Designing a nanobody against PurS

How can a nanobody grip a surface where aromatic rings and other nonpolar groups lie among charged side chains? That is the chemical problem at this site on PurS, a phosphoribosylformylglycinamidine synthase subunit from Pseudomonadota. The site spans helix, strand and loop, and any polar group buried there needs a partner to replace the water it loses.

Target sequence: MKVRIYVMPRKEVLDPQGKAIMSSLSTLGFSNLQEVRQGKLLELTLAEQNTDKIADIVHEMCKKLLVNEIIEDYNFEIVQNT

Starting nanobody: QVQLQESGGGLVQAGDSLRLSCAASGRSVSYLSMGWFRQAPGKEREFVAASGSSTEYADSVKGRFTISRNNAKNTVYLQMNSLKPEDTAVYYCVASSWFSSNYRYLLGESSYWGQGTQVTVSS

Here is the predicted structure of the unmutated complex.
């Protein structure tokens, strides 16, 4: 099963990469820009087929490595194929 | 999208128990953060319980209320024990696709809300 994991900085937390992007775009003339927040997308291929077990595995991976829950939130979904 | 339907509310006496149910459709509850909020007449909506990346309870309900899930029925429950008149409110089920250590994100614009179920606790 293929899984997509979206990781984004929490609203309350400083996001220096988003601020740098916003500053650069403003310098380039994009004046209607109110906010930029930068996250990451992870695509995993898991041998597991049980969707409840996949959810448990993903939560554990996020808590142990992929997500710093002090400053980040996450979302995940199974990618549908054939 | 996700739709939520609460049930199980009613009129009970202080000290009684109730179990609220929230049936979800459109997405498996295994892929949702779920929570319960309540609103008493004339008061702001307040947090009750959440099951997200971790389980959290409001201080006023800790030890009395338990949030749980049944994945096979795609349903989330709120078991309410030792009910008090102060627990009288409309109880709302809420869901989000995002998992956070902070239940306040369930108040965000991407969350799904049920229509609420009334719980009345008489003394």
């Amino acid at each position: 099963m293929k899984v997509r994991i979206y990781v984004m900085p929490r609203k309350e937390v400083l996001d220096p990469q988003g601020k740098a992007i916003m500053s650069s775009l403003s310098t380039l003339g994009f004046s209607n820009l109110q906010e930029v927040r930068q996250g990451k997308l992870l695509e995993l291929t898991l041998a597991e087929q049980n969707t409840d077990k996949i959810a448990d595995i993903v939560h554990e991976m996020c808590k142990k490595l992929l997500v710093n829950e002090i400053i980040e939130d996450y979302n995940f979904e199974i990618v549908q194929n054939t | 999208q996700v739709q939520l339907q609460e049930s199980g509310g009613g009129l009970v006496q202080a000290g009684d128990s109730l179990r609220l149910s929230c049936a979800a459709s459109g997405r498996s509850v295994s892929y949702l953060s779920m929570g319960w909020f309540r609103q008493a007449p004339g008061k702001e909506r307040e947090f009750v319980a959440a099951s997200g990346s971790s389980t959290e309870y409001a201080d006023s309900v800790k030890g009395r209320f338990t949030i749980s899930r049944n994945n096979a029925k795609n349903t989330v429950y709120l078991q309410m024990n030792s009910l008090k008149p102060e627990d009288t409110a409309v109880y709302y089920c809420v869901a989000s696709s995002w998992f956070s250590s902070n239940y306040r994100y369930l108040l965000g614009e991407s969350s799904y809300w049920g229509q609420g179920t009334q719980v009345t606790v008489s003394s």

All structures and shifts in binding here come from computation, not measurement. Residues are numbered sequentially along each chain, not by an antibody scheme. Each step alters the working design, the best one so far.

Step 1. Problem: What does threonine in place of Ser101 do in the binder's CDR3? Solution: Predicted binding stays about level. Threonine keeps serine's hydrogen bonds to target Arg10 and the Glu69 backbone, and its extra packing against Glu69 brings no clear benefit. Serine stays.

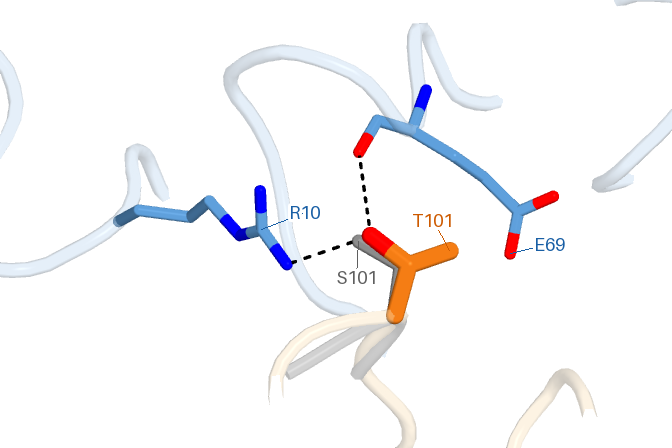
Threonine (orange) in place of Ser101 (gray), with target Arg10 and Glu69 (blue). Throughout, dashed lines are the polar contacts of just the one model drawn; some don't hold up in repeat predictions, and the text doesn't count them.

Step 2. Problem: How does the binder fare with phenylalanine in place of Tyr31 in CDR1 and arginine in place of Ser101? Solution: The pair is predicted to diminish binding sharply and is dropped. No reliable bound structure emerges. Phenylalanine lacks a hydroxyl to bond with the target's Thr51 backbone, and arginine may repel target Arg10, so either could be responsible.

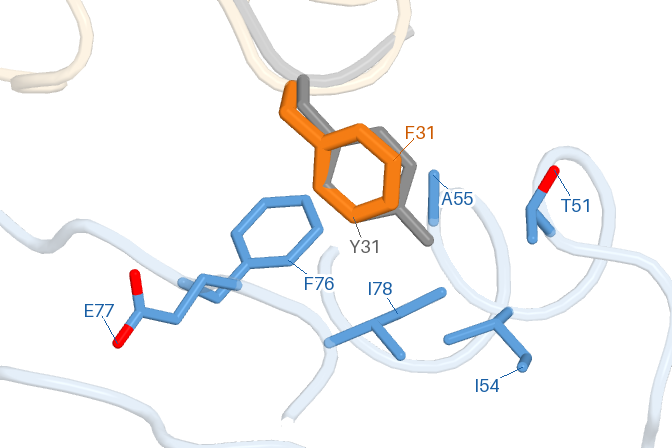
Phenylalanine in place of Tyr31, overlaid on the earlier pose, with target Thr51, Ala55, Phe76 and Ile78.

Step 3. Problem: What follows from tyrosine in place of Phe99 in CDR3? Solution: This is predicted to diminish binding greatly, so phenylalanine stays. Phe99 nestles against target His59, Tyr74 and Phe76, and its backbone hydrogen-bonds to that of Tyr74. The variant cannot be placed with certainty, but the added hydroxyl may find neither room nor a partner among those rings.

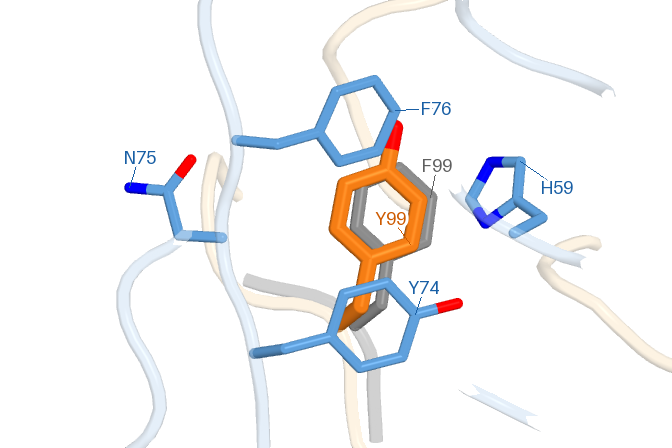
Tyrosine in place of Phe99, overlaid on the earlier pose, with target His59, Tyr74 and Phe76.

Step 4. Problem: What if CDR3 has glycine in place of Ser100 and serine in place of Asn102? Solution: Together they are predicted to diminish binding, and neither is kept. Glycine gives up Ser100's hydrogen bond and packing with target Asp73, while position 102 only grazes the target either way. Binder Ser101 also loses its bond to target Arg10. Lost polar contacts and a looser loop are plausible causes.

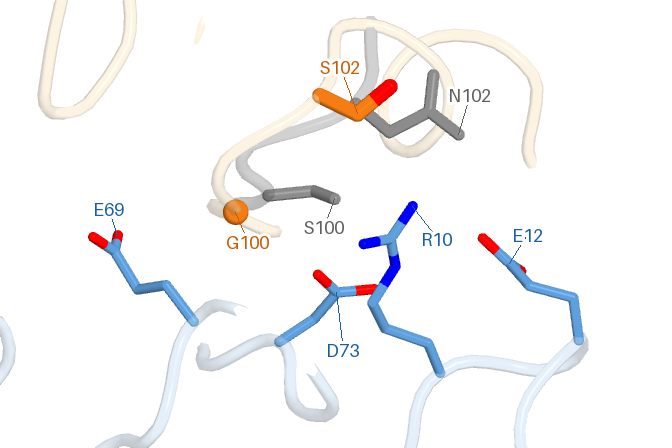
Glycine in place of Ser100 and serine in place of Asn102, with target Arg10, Glu12, Glu69 and Asp73.

Step 5. Problem: What comes of asparagine in place of Ser30 in CDR1 and methionine in place of Ser53 in CDR2? Solution: The pair is predicted to boost binding, and both join the working design. Where Ser30 bonds to target Asp52, asparagine bonds to the Asp52 backbone, Asp56 and, through its own backbone, His59, and rests against Ala55. Methionine trades hydrogen bonds with target Lys63 and Glu69 for packing against Lys63, Val67, Glu69 and Tyr74; even charged side chains offer nonpolar stems. The broader contact may outweigh binder Arg27's lost bond to the target's Phe76 backbone, though neither change can be credited alone.

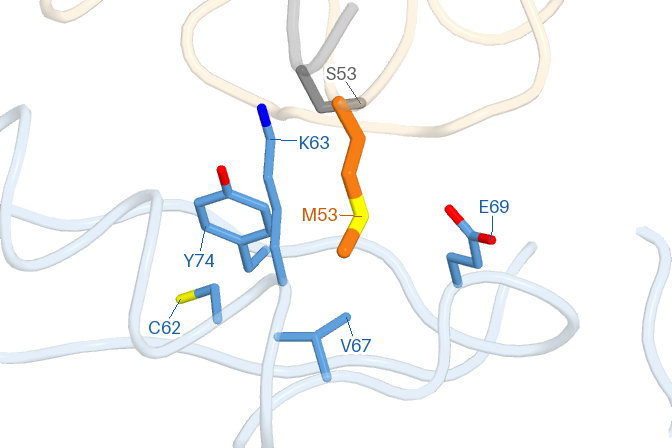
Methionine in place of Ser53, with target Lys63, Val67, Glu69 and Tyr74.

Step 6. Problem: How does the binder respond to alanine in place of Asn30 and tyrosine in place of Ser97 in CDR3? Solution: Binding is predicted to hold roughly steady, and the working design stands. Alanine forfeits asparagine's hydrogen bonds, while tyrosine, like serine, merely brushes target Tyr74 and Asn75. Restored bonds from binder Arg27 and Met53 to target Phe76 and Lys63 may compensate.

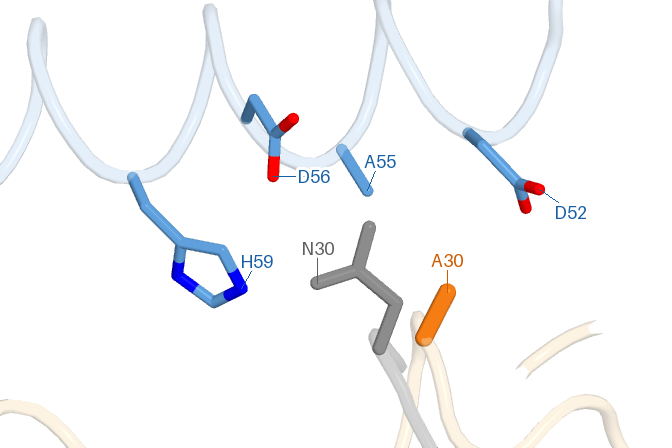
Alanine in place of Asn30, with target Asp52, Ala55, Asp56 and His59.

Step 7. Problem: What about leucine in place of Phe99 and lysine in place of Ser101 in CDR3? Solution: Predicted binding is severely diminished, and both are discarded. The complex is too uncertain to read. Leucine may fit the target's rings less well than flat phenylalanine, and lysine removes the hydroxyl suited to the target's Glu69 backbone.

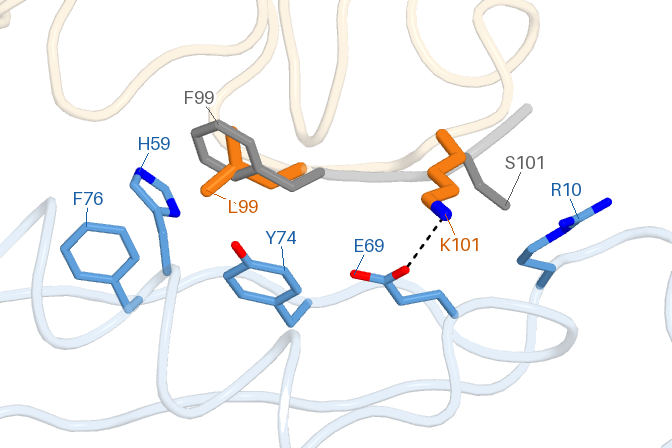
Leucine in place of Phe99 and lysine in place of Ser101, with target Arg10, His59, Glu69, Tyr74 and Phe76.

Step 8. Problem: What happens when the binder combines phenylalanine in place of Tyr31 with leucine in place of Phe99? Solution: This too is predicted to diminish binding greatly and is set aside. No dependable arrangement is found. With binder Ser101 untouched, suspicion falls on the missing hydroxyl near target Thr51, the missing ring beside target Tyr74, or both.

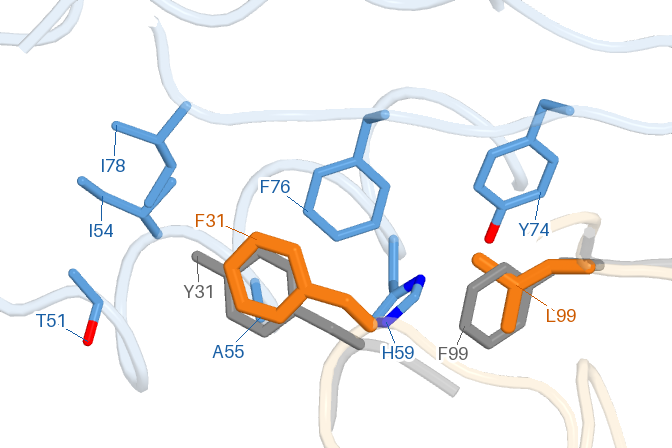
Leucine in place of Phe99 and phenylalanine in place of Tyr31, with target Thr51, Ala55, His59, Tyr74 and Phe76.

Step 9. Problem: How does methionine in place of Phe99 serve the binder? Solution: It is predicted to diminish binding steeply, so Phe99 remains. Methionine keeps the backbone bond to target Tyr74 and packs against His59 and Tyr74, but no longer against Phe76. Binder Met53 also loses its packing with target Lys63. A flexible chain apparently cannot fill this space as the ring does.

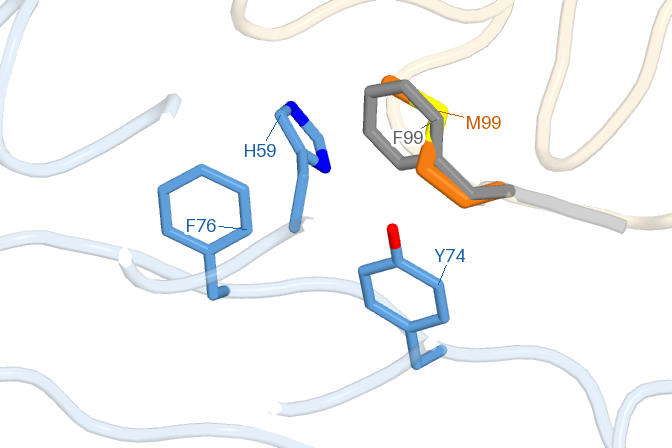
Methionine in place of Phe99, with target His59, Tyr74 and Phe76.

Step 10. Problem: What do lysine in place of Ser28 in CDR1 and aspartate in place of Gly108 in CDR3 do? Solution: They are predicted to boost binding, and both are carried forward. Ser28 hardly reaches target Asp52, whereas lysine forms a salt bridge with it and a hydrogen bond to Thr51. Gly108 has no lasting contact, whereas aspartate forms a salt bridge with target Lys11. Binder Asn30 shifts its bonding from target Asp56 and the Asp52 backbone to the Asp52 side chain. Matching charges probably help, though each change's share is unknown.

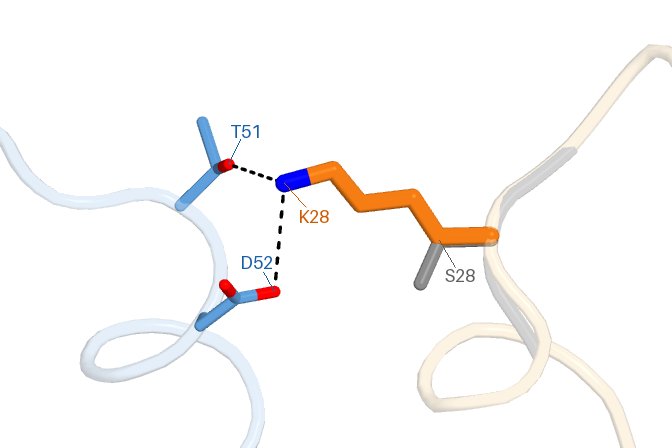
Lysine in place of Ser28, with target Thr51 and Asp52.

Step 11. Problem: What if the binder carries tryptophan in place of Tyr31 and alanine in place of Ser100? Solution: The combination is predicted to diminish binding heavily and is dropped. Tryptophan keeps the bond to the target's Thr51 backbone and the packing against Ala55, Phe76 and Ile78, adding Glu77. Alanine loses the hydrogen bond to target Asp73. That loss echoes step 4, but tryptophan's bulk could also matter.

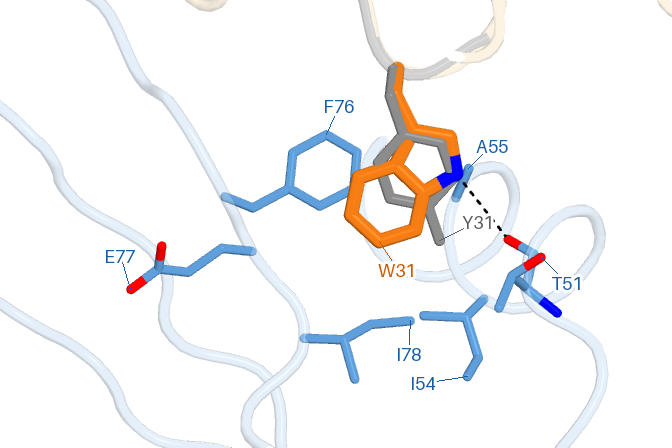
Tryptophan in place of Tyr31, with target Thr51, Ala55, Phe76, Glu77 and Ile78.

Step 12. Problem: How do glycine in place of Tyr31 and threonine in place of Phe99 affect the binder? Solution: Computed binding is greatly diminished, and neither is adopted. The variant has no trustworthy placement. Both original rings lie against target Phe76, so removing them probably strips away much of the nonpolar contact.

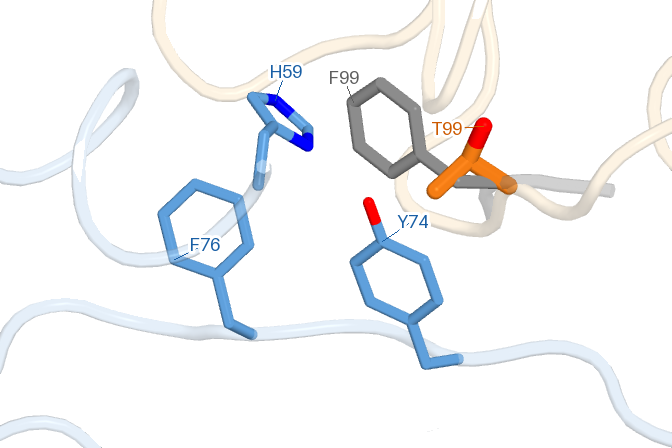
Threonine in place of Phe99, with target His59, Tyr74 and Phe76.

Step 13. Problem: What results from lysine in place of Trp98 and serine in place of Phe99 in CDR3? Solution: These are predicted to diminish binding sharply, so both rings stay. Trp98 spreads across the target's strands at Tyr6, Met8, Asp73, Tyr74 and Asn75. The new contacts are uncertain, but a charged chain and a small hydroxyl group seem unlikely to replace adjacent aromatic faces.

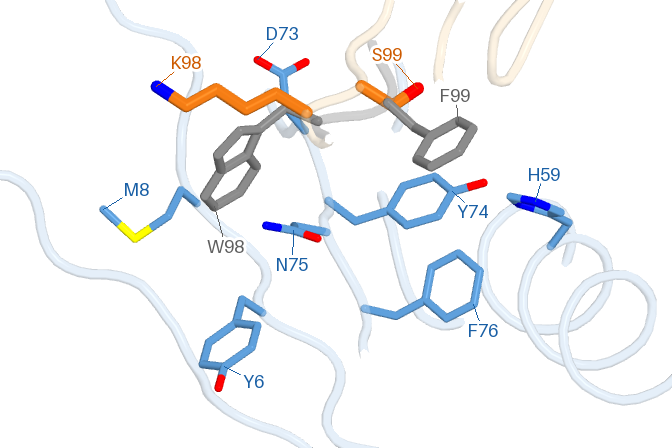
Lysine in place of Trp98 and serine in place of Phe99, overlaid on the earlier pose, with target Tyr6, Met8, His59, Tyr74 and Phe76.

Step 14. Problem: What about tyrosine in place of Trp98 and asparagine in place of Ser101 in CDR3? Solution: Binding is predicted to diminish greatly, and the pair is left behind. Tyrosine bonds to and packs against target Asn75 but abandons the rest of tryptophan's footprint. Asparagine touches target Glu69 without serine's bond to its backbone. Either loss could contribute.

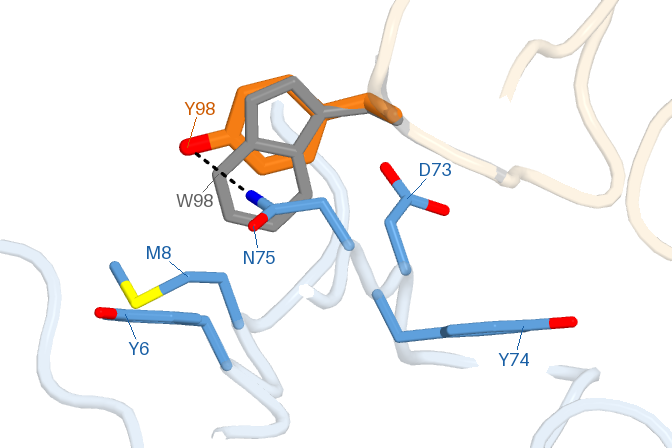
Tyrosine in place of Trp98, with target Tyr6, Met8 and Asn75.

Step 15. Problem: How does the binder fare with arginine in place of Asn30 and leucine in place of Trp98? Solution: The changes are predicted to diminish binding severely and are discarded. With no convincing complex, the reasons are tentative: leucine may cover too little of the target's strands, and arginine may crowd the helix where Asn30 meets target Asp52, Ala55 and His59.

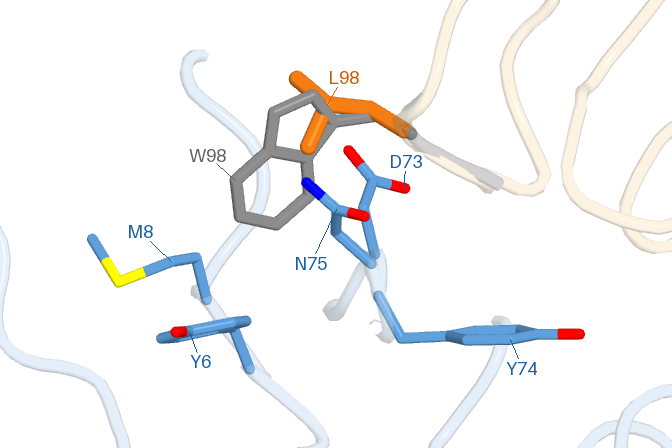
Leucine in place of Trp98, overlaid on the earlier pose, with target Tyr6, Met8 and Tyr74.

Step 16. Problem: What does histidine in place of Tyr105 do in CDR3? Solution: It is predicted to boost binding and enters the working design. Tyrosine only skims target Asp73 and histidine makes no persistent contact, so direct contacts do not explain the gain. A new hydrogen bond from binder Ser97 to target Asn75 suggests an indirect effect on loop shape.

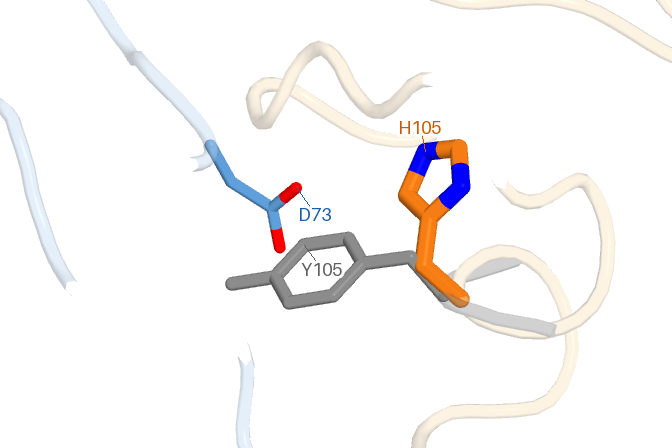
Histidine in place of Tyr105, with target Asp73.

Step 17. Problem: What follows from asparagine in place of Ser100 in CDR3? Solution: It is predicted to diminish binding sharply, so serine stays. Serine engages target Asp73, while asparagine bonds to and packs against both Asp73 and Arg10, which does not explain the decline. However, binder Asn102 loses its bond to target Glu12, and binder Tyr31 its packing with target Thr51. The larger side chain may disturb the wider fit.

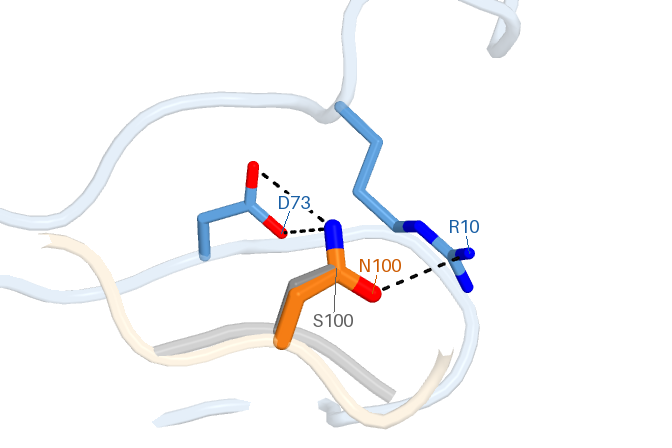
Asparagine in place of Ser100, with target Arg10 and Asp73.

Step 18. Problem: What does serine in place of Phe99 do to the binder on its own? Solution: Predicted binding diminishes steeply, and phenylalanine is retained. The backbone bond and packing with target Tyr74 survive, but packing with His59 and Phe76 disappears, as does binder Ser97's bond to target Asn75. Backbone pairing seems insufficient without the ring.

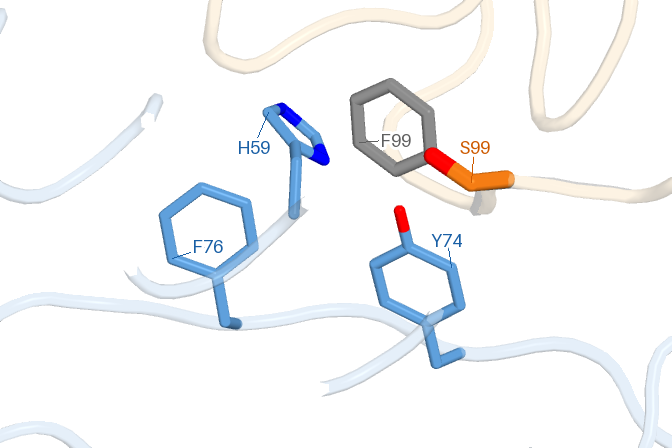
Serine in place of Phe99, with target His59, Tyr74 and Phe76.

Step 19. Problem: How does histidine in place of Trp98 perform in CDR3? Solution: This change is predicted to diminish binding greatly and is not kept. Of tryptophan's packing partners, histidine retains only target Asn75, and binder Ser97 loses its bond to that residue. The smaller ring probably cannot span the strands to target Tyr6 and Met8.

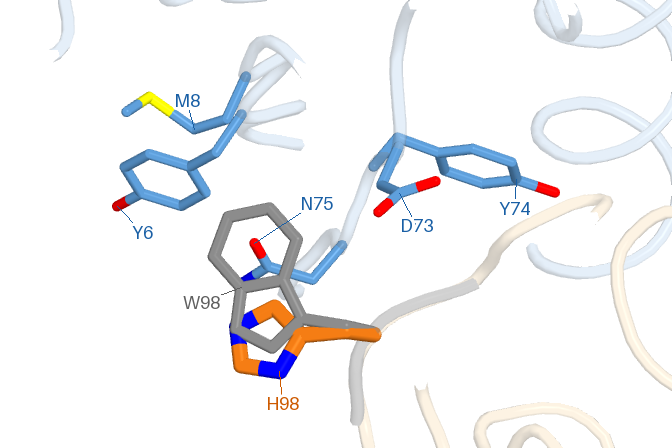
Histidine in place of Trp98, with target Tyr6, Met8 and Asn75.

The best design overall is the working design from step 16, carrying Lys28, Asn30, Met53, His105 and Asp108. Together these changes are predicted to boost binding greatly over the start, and the interface is modelled with confidence.

Final nanobody: QVQLQESGGGLVQAGDSLRLSCAASGRKVNYLSMGWFRQAPGKEREFVAASGMSTEYADSVKGRFTISRNNAKNTVYLQMNSLKPEDTAVYYCVASSWFSSNYRHLLDESSYWGQGTQVTVSS

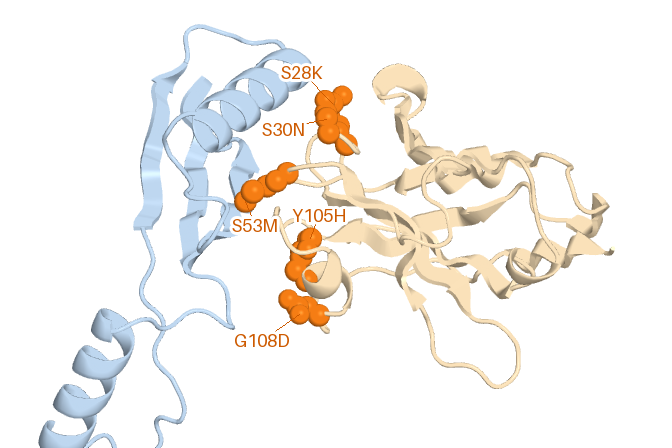
The final complex, with the target pale blue, the binder pale orange and side chains that differ from the start as orange spheres.

What does PurS want from a binder? The predictions favor an aromatic core in CDR3: broad tryptophan at 98 across the target's strands, and phenylalanine at 99 against target His59, Tyr74 and Phe76. Beside it they favor small hydroxyl side chains, with serine at 100 for target Asp73 and serine or threonine at 101 for the target's Glu69 backbone. Binder Tyr31 offers both packing and a hydrogen bond, though it is never changed alone.

Around that core, the predictions favor binder Lys28 and Asp108 as a pair, opposite target Asp52 and Lys11. They also favor binder Met53 together with Asn30, although position 30 appears to tolerate alanine, and His105, perhaps for loop shape. They argue against shrinking the ring at 98, putting even a close relative of phenylalanine at 99, or enlarging the serine at 100. Removing the hydroxyl at 100 or placing a long, positively charged side chain at 101 also looks unfavorable, though that evidence comes only from paired changes.